# Refining a minibinder against the exodeoxyribonuclease 7 small subunit

A lone tyrosine marks one edge of the binding site on the exodeoxyribonuclease 7 small subunit from Bacteroidaceae. Beyond it runs a helical surface of hydrophobic side chains bordered by acidic ones. An 85-residue, three-helix minibinder was varied against this surface, and each candidate was compared with the best so far, called the working design. Every structure and effect described here was computed, and none was confirmed by experiment.

Target sequence: MPVPKKKETYSQAMARLEKIVNQIDNNELEIDQLAEKIKEANEIIAFCESKLTKADREIEKILAEKQESEE

Starting binder: SDDDEEELARIRGIIAGAFLDQKKALKLLIYSGEDLEEIKRLLRKILRLFRRYDRASKRGESYDYLREILDEIEEAIEELKEASQ

Backbone model:
Amino acid sequence: MPVPKKKETYSQAMARLEKIVNQIDNNELEIDQLAEKIKEANEIIAFCESKLTKADREIEKILAEKQESEE
Amino acid sequence: SDDDEEELARIRGIIAGAFLDQKKALKLLIYSGEDLEEIKRLLRKILRLFRRYDRASKRGESYDYLREILDEIEEAIEELKEASQ
Repeated sequence: MPVPKKKETYSQAMARLEKIVNQIDNNELEIDQLAEKIKEANEIIAFCESKLTKADREIEKILAEKQESEE
Repeated sequence: SDDDEEELARIRGIIAGAFLDQKKALKLLIYSGEDLEEIKRLLRKILRLFRRYDRASKRGESYDYLREILDEIEEAIEELKEASQ
């Protein structure tokens, strides 16, 4: 019976990205695997960047609210 | 006849789809050594930038500094898209 999967976190995605980059760098992949791994790396990068962008927006929102109350 | 025209359209769709799949396969096969090295370089750069963001965030660096790193990440992602074409 498969274990229910958790939603992937930023830290988990970063760990996966590191492993994939190592695989690509070491030239250990067949051409079909290489293309698949590059595609996967791009998807992980987009996910991680999206997480950081959301955090950036939340921080900007908090700072804007703090500035308004001090004025 | 209408049946013949419809069958020709269906055949053309099958051929176009097969050509599209072949085009994808040829793109994957034409990663030259130089293109692959550029993709590797960009992947390493992006990984370093994410790590730099994480360390800066843990150290409590300013919002402006973190935003600068995020901008570098976005720029490197665009370069990776271009290298991967």

## Candidate 1

Together, p.Leu29Ala, p.Leu36Trp, p.Tyr53Gln and p.Glu74Ala were expected to hurt badly. The binder's Leu29, Leu36 and Tyr53 had rested against target Ile31, Leu34 and Leu52, respectively, while its Glu74 lay near the like-charged target Glu49. The variant could not be placed reliably. Disturbed hydrophobic packing was a plausible cause, but no single substitution could be blamed.

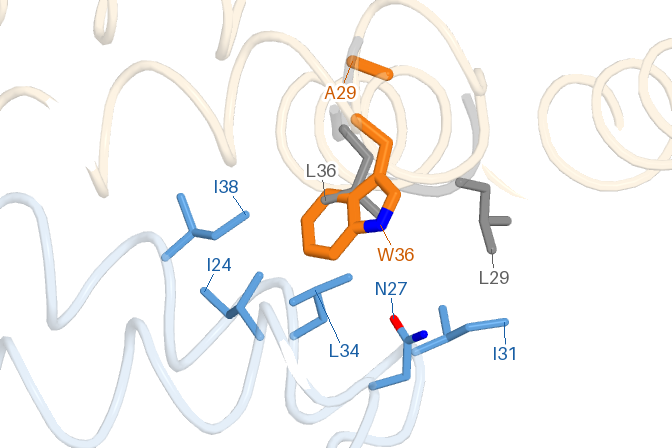
Binder p.Leu36Trp and p.Leu29Ala near target Ile31 and Leu34, with old side chains gray, new ones orange and target residues blue. The close-ups each come from a single predicted structure, whose polar contacts are dashed; the discussion ignores those that don't recur across predictions.

## Candidate 2

The set p.Leu29Phe, p.Tyr53Leu, p.Ile77Leu and p.Leu80Arg was also expected to do great harm. Binder Leu29 and Tyr53 had met target Ile31 and Leu52. On the binder's third helix, Ile77 had touched target Ile45 and Glu49, and Leu80 had touched target Asn42. No dependable arrangement emerged to show which replacement mattered.

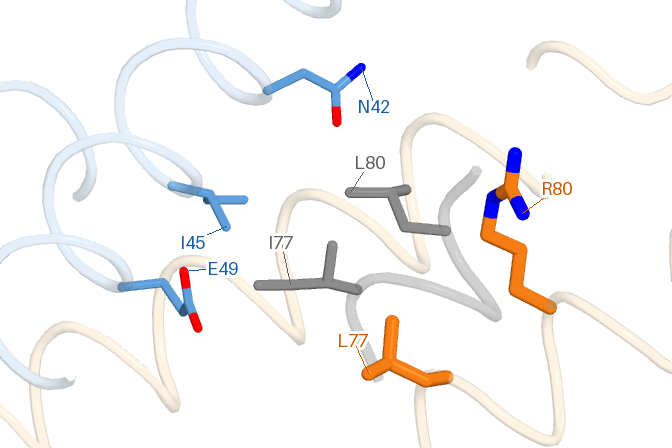
Binder p.Ile77Leu and p.Leu80Arg, laid onto the earlier pose beside target Asn42, Ile45 and Glu49.

## Candidate 3

On its own, p.Arg67Tyr was expected to hurt. Arg67, on the binder's third helix, had formed salt bridges with target Asp56 and Glu60, whereas tyrosine only grazed Asp56. A neutral ring cannot pair charges with acidic side chains, which probably explained the loss. A new contact between binder Tyr31 and target Ile38 did not make up for it.

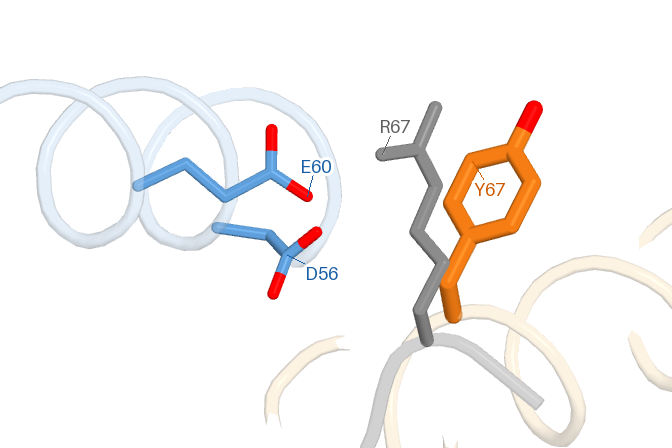
Binder p.Arg67Tyr beside target Asp56 and Glu60.

## Candidate 4

The substitution p.Leu70Ser was expected to hurt severely. Leu70, also on the binder's third helix, had nestled against target Leu52 and Asp56, and with serine the binder's placement became uncertain. The short, polar side chain probably left too little hydrophobic surface at this spot.

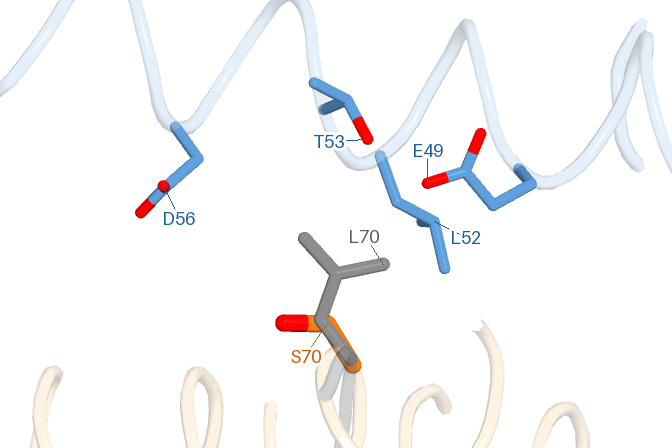
Binder p.Leu70Ser with target Leu52, Thr53 and Asp56.

## Candidate 5

Combining p.Phe50Gly, p.Arg59Ala, p.Arg67Lys and p.Glu74Ile was expected to hurt greatly. Phe50, on the binder's second helix, had sat among target Met14, Leu17, Ile45, Cys48, Glu49 and Leu52. Binder Arg67 had held its salt bridges and Glu74 had adjoined target Glu49, while binder Arg59 had no regular partner. No trustworthy complex was obtained. Removing the ring from its largely hydrophobic pocket was an obvious suspect, though it was not tested alone.

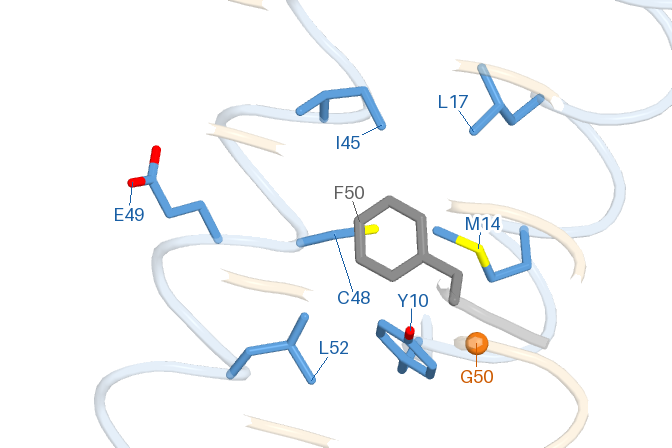
Binder p.Phe50Gly among target Met14, Leu17, Ile45, Cys48 and Leu52.

## Candidate 6

With p.Leu70Phe, the expected harm was large. Leucine had touched target Leu52 and Asp56, while phenylalanine met Leu52 and Thr53. Elsewhere, binder Phe50 lost contact with target Glu49, and binder Asp54 lost its hydrogen bond to the target's lone tyrosine, Tyr10. Since serine had also fared poorly, this position appeared to need leucine's size and shape as well as its hydrophobicity.

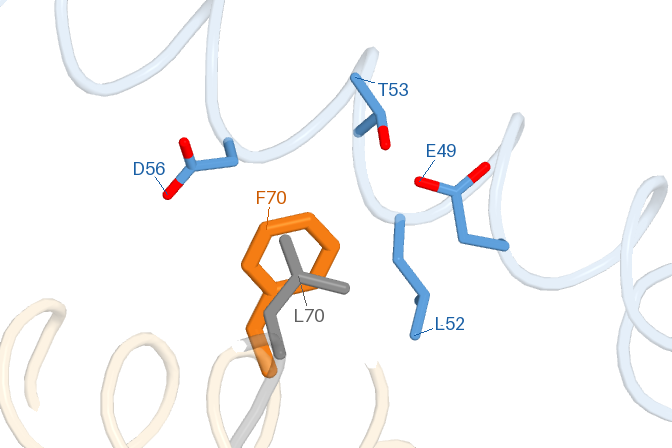
Binder p.Leu70Phe near target Leu52, Thr53 and Asp56.

## Candidate 7

Taken together, p.Leu29Arg, p.Lys40Glu, p.Arg51Ile and p.Leu80Phe were expected to make little difference. Binder residue 29 left target Ile31 and just brushed Ala35. Binder residue 40 stayed against target Ile24 and Asp25, but lost its hydrogen bond to Asn27 and brought a negative charge close to Asp25. Binder residue 51 exchanged a salt bridge with target Glu18 for a faint contact with Met14. The binder's larger Phe80 reached target Ile38 and Ile45 as well as Asn42.

Other contacts came and went, with the hydrogen bond to target Tyr10 among the losses. Added packing may have offset poorer polar contacts, and the starting binder remained the working design.

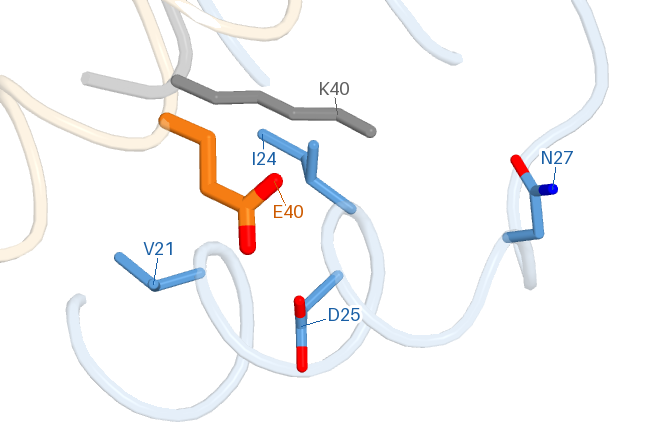
Binder p.Lys40Glu beside target Ile24, Asp25 and Asn27.

## Candidate 8

The single substitution p.Leu8Glu was expected to help. At this position on the binder's first helix, neither leucine nor glutamate kept any consistent contact with the target, so the contacts did not explain the gain. This candidate became the working design, carrying Glu8 forward.

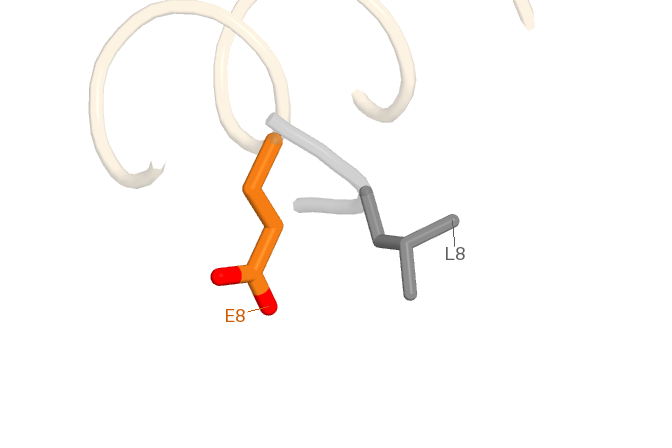
Binder p.Leu8Glu, with the old binder laid onto the new pose and no target residue close enough to draw.

## Candidate 9

Introducing p.Ile77Gln was expected neither to help nor to hurt. Isoleucine had touched target Ile45 and Glu49. Glutamine kept only Ile45, while binder Ser84 gained a hydrogen bond to target Asn42. Glutamine's methylene groups may have preserved enough packing, but the substitution was not retained.

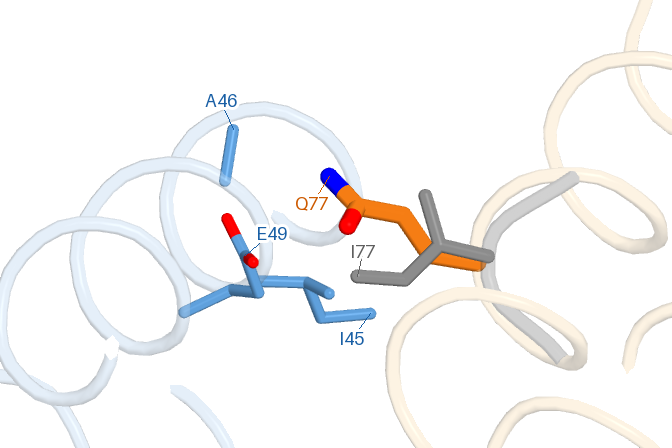
Binder p.Ile77Gln near target Ile45, Ala46 and Glu49.

## Candidate 10

As a group, p.Leu28Ile, p.Lys40Arg, p.Ile46Leu and p.Phe50Leu were expected to hurt sharply. In the working design, binder Leu28 met target Ile31, and binder Ile46 met target Ile45. Binder Lys40 touched target Ile24 and hydrogen-bonded to Asn27, while the pocket around binder Phe50 now included target Tyr10. Although each exchange was chemically conservative, the variant found no convincing position. Leucine may have underfilled that pocket, but the effects could not be separated.

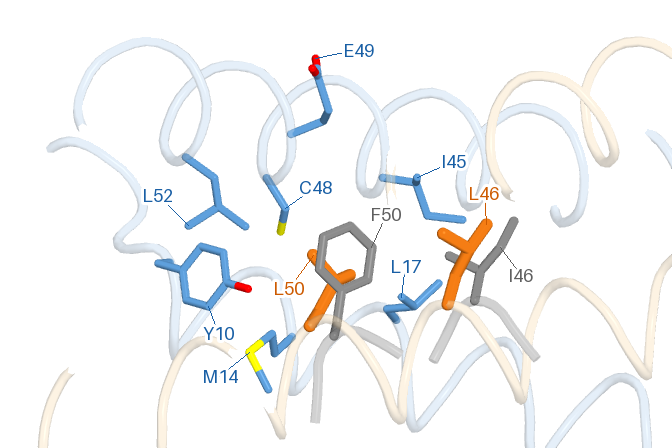
Binder p.Phe50Leu and p.Ile46Leu among target Tyr10, Met14, Leu17, Ile45 and Leu52.

## Candidate 11

From p.Phe50Pro alone, severe harm was expected. The ring that had reached from target Tyr10 and Met14 across to Ile45 and Leu52 was gone, and the modelled complex was unreliable. Proline also lacks the backbone amide hydrogen that a helix uses, so it may have distorted the binder's second helix while vacating the pocket.

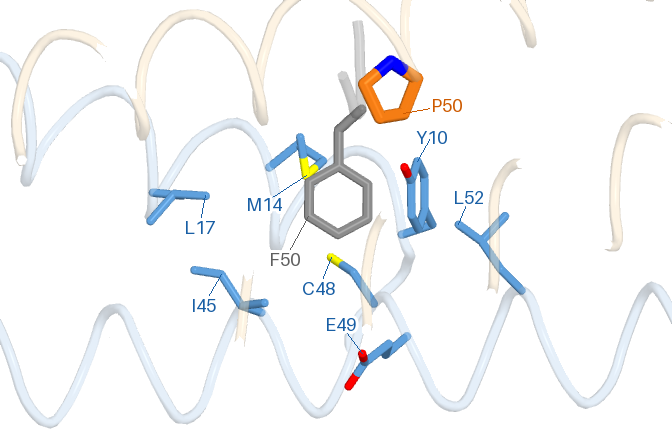
Binder p.Phe50Pro with target Tyr10, Met14, Ile45 and Leu52.

## Candidate 12

Tried again, now alongside binder Glu8, p.Arg67Tyr was expected to hurt. This time tyrosine leaned more fully on target Asp56, but arginine's salt bridges to Asp56 and Glu60 were still lost. The repeat suggested that packing was a poor substitute for positive charge at this acidic patch.

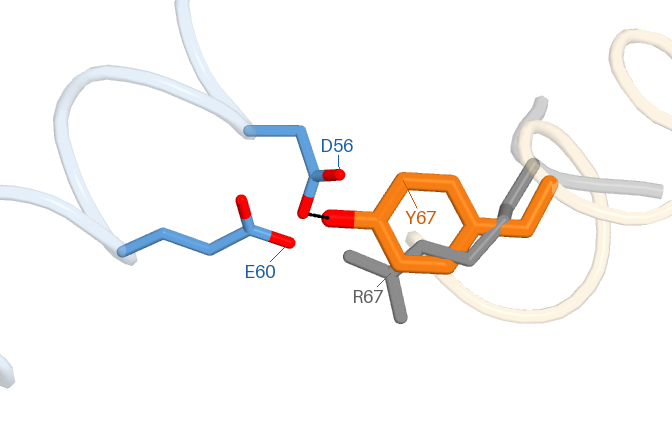
Binder p.Arg67Tyr near target Asp56 and Glu60.

## Candidate 13

The combination of p.Lys40Arg, p.Leu43Glu, p.Arg51Lys and p.Arg67Asn was expected to hurt a great deal. Binder Lys40 had engaged target Ile24 and Asn27, and binder Leu43 had covered target Val21. The binder's Arg51 had paired with target Glu18, and its Arg67 with target Asp56 and Glu60. The new contacts were too uncertain to read. A charge placed against valine and the loss of charge at binder position 67 were both plausible contributors.

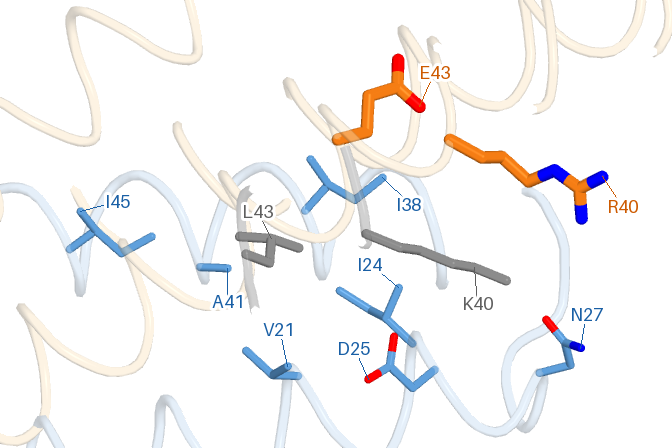
Binder p.Lys40Arg and p.Leu43Glu, laid onto the earlier pose near target Val21, Ile24 and Asn27.

## Candidate 14

For p.Ala9Glu, no appreciable effect was expected. Neither side chain at this position on the binder's first helix engaged the target steadily. Glutamate did not repeat the benefit seen one residue earlier, and the substitution was set aside.

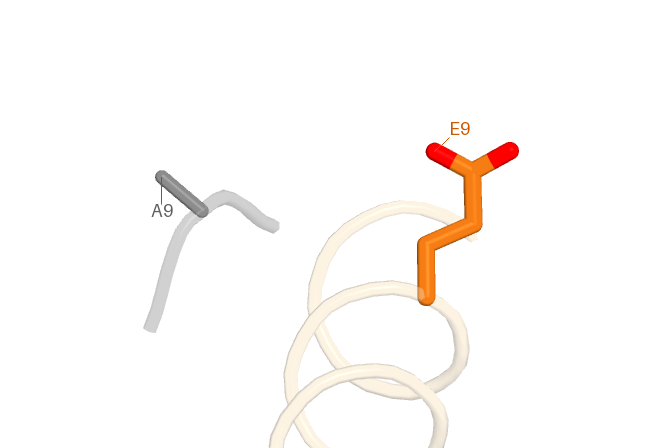
Binder p.Ala9Glu, with the old binder laid onto the new pose and no target residue within drawing range.

## Candidate 15

Jointly, p.Leu43Asp, p.Tyr63Ser, p.Arg67Pro and p.Leu70Phe were expected to hurt heavily. Binder Leu43 had lain against target Val21, binder Tyr63 against target Ile59 and Leu63, and binder Leu70 against target Leu52. No credible binding arrangement remained. Aspartate put charge in a hydrophobic position, serine removed a ring, and proline removed the arginine that bridged target Asp56 and Glu60. Any of these might have contributed, as might p.Leu70Phe, which had already fared poorly alone.

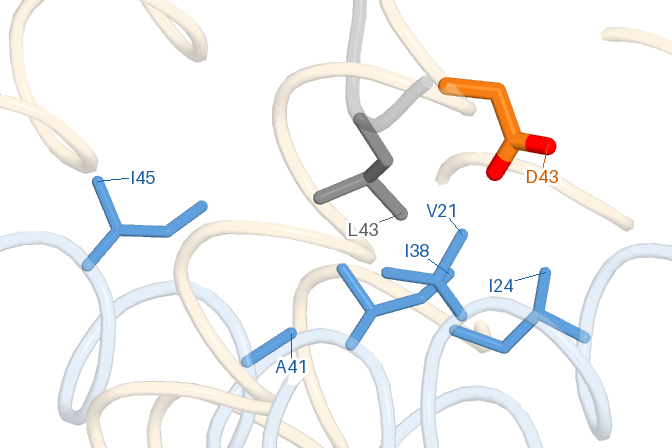
Binder p.Leu43Asp, laid onto the earlier pose beside target Val21, Ile24 and Ala41.

## Candidate 16

The substitution p.Leu28His was expected to be roughly neutral. Leu28, on the binder's first helix, had touched target Ile31, whereas histidine had no lasting partner. That hydrophobic contact therefore seemed dispensable. The working design stayed as it was.

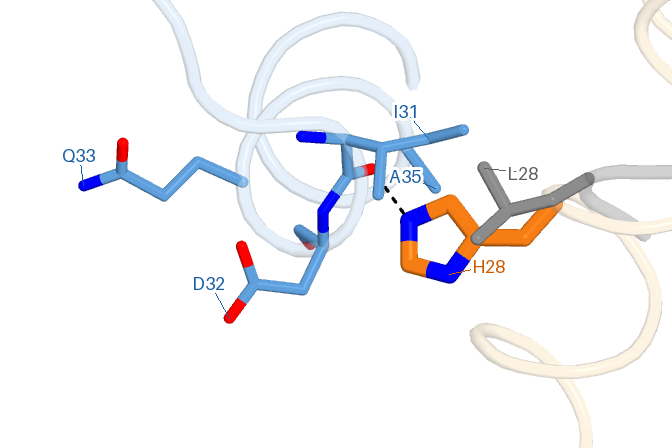
Binder p.Leu28His near target Ile31, Asp32 and Ala35.

## Candidate 17

By itself, p.Phe50Tyr was expected to hurt drastically. Phenylalanine had fitted among target residues including Met14, Leu17, Ile45 and Leu52, yet one added hydroxyl left the binder without a reliable placement. The pocket perhaps lacked room or a hydrogen-bond partner for that group. Every replacement tried here was consistent with a narrow preference for phenylalanine.

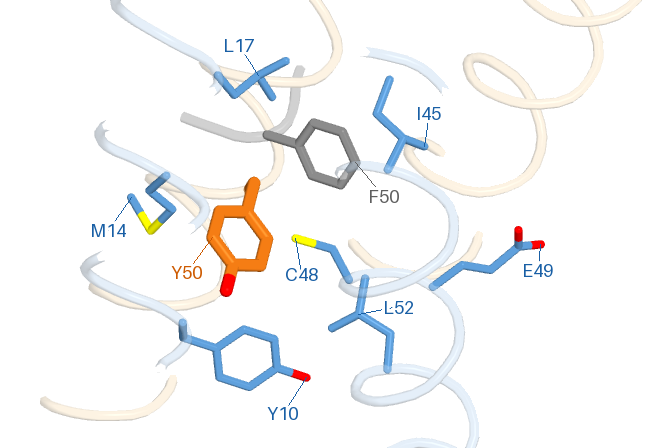
Binder p.Phe50Tyr among target Met14, Leu17, Ile45, Cys48 and Leu52.

## Candidate 18

Together, p.Lys24Ile, p.Ala25Arg, p.Arg51Gln and p.Glu74Lys were expected to help. Binder Glu74 had placed a negative charge beside target Glu49. Lysine reversed that charge and lay against both Glu49 and Thr53. Binder residue 51 gave up its salt bridge to target Glu18 and only skimmed Met14 and Glu18. Binder positions 24 and 25 had no steady partners before or after, but nearby binder Lys27 gained a salt bridge to target Asp32.

Better charge matching was a reasonable explanation, although no substitution could take the credit alone. All four were kept.

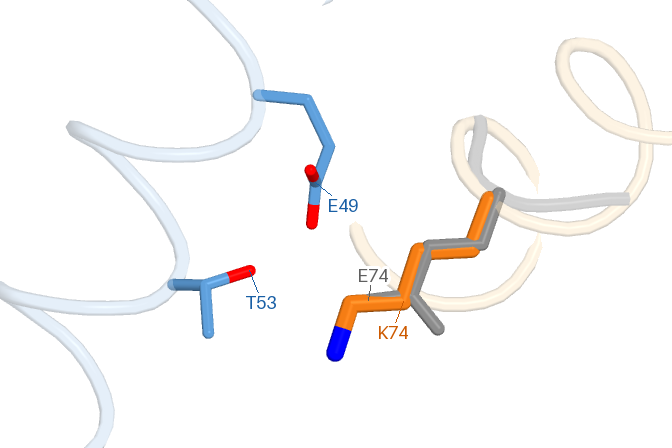
Binder p.Glu74Lys beside target Glu49 and Thr53.

## The resulting design

Candidate 18 was the best overall, carrying p.Leu8Glu, p.Lys24Ile, p.Ala25Arg, p.Arg51Gln and p.Glu74Lys. Its interface was modelled with confidence and predicted to be far better than that of the starting binder.

Final binder: SDDDEEEEARIRGIIAGAFLDQKIRLKLLIYSGEDLEEIKRLLRKILRLFQRYDRASKRGESYDYLREILDEIKEAIEELKEASQ

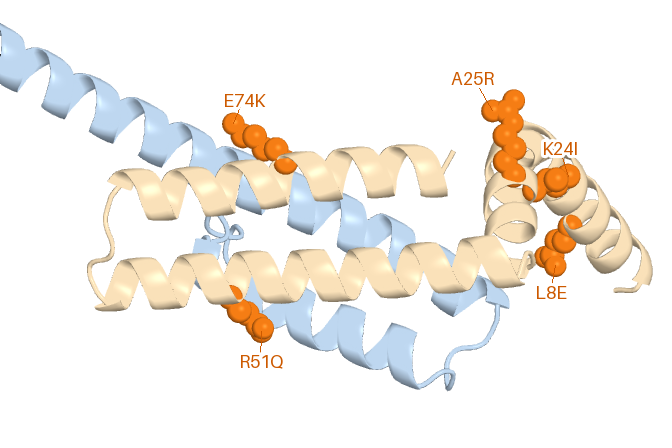
The whole final complex, with the target pale blue, the binder pale orange and side chains that differ from the start as orange spheres.

## What this target wants from a binder

The predictions favored a closely fitted hydrophobic center. Above all, that meant binder Phe50 in the pocket lined by target Met14, Leu17, Ile45, Cys48 and Leu52, and binder Leu70 against target Leu52. The binder's Leu36, Ile39, Ile46, Leu47, Tyr53 and Tyr63 extended this surface, though none was tested singly.

Around that center, the predictions favored positive side chains facing the target's acids. The clearest case was binder Arg67 with target Asp56 and Glu60. The final model also placed binder Lys27, Arg44 and Lys74 beside target Asp32, Asp25 and Glu49, respectively, and kept hydrogen bonds from binder Lys40 and Asp54 to target Asn27 and Tyr10.

Binder positions 9, 28 and 77 tolerated the polar replacements tried, and the salt bridge from binder Arg51 could be given up alongside other changes. Glutamate was favored at binder position 8 despite making no steady contact. The predictions argued against replacing the binder's Phe50, even with tyrosine, against making its Leu70 small and polar or bulky and aromatic, and against removing the charge of its Arg67.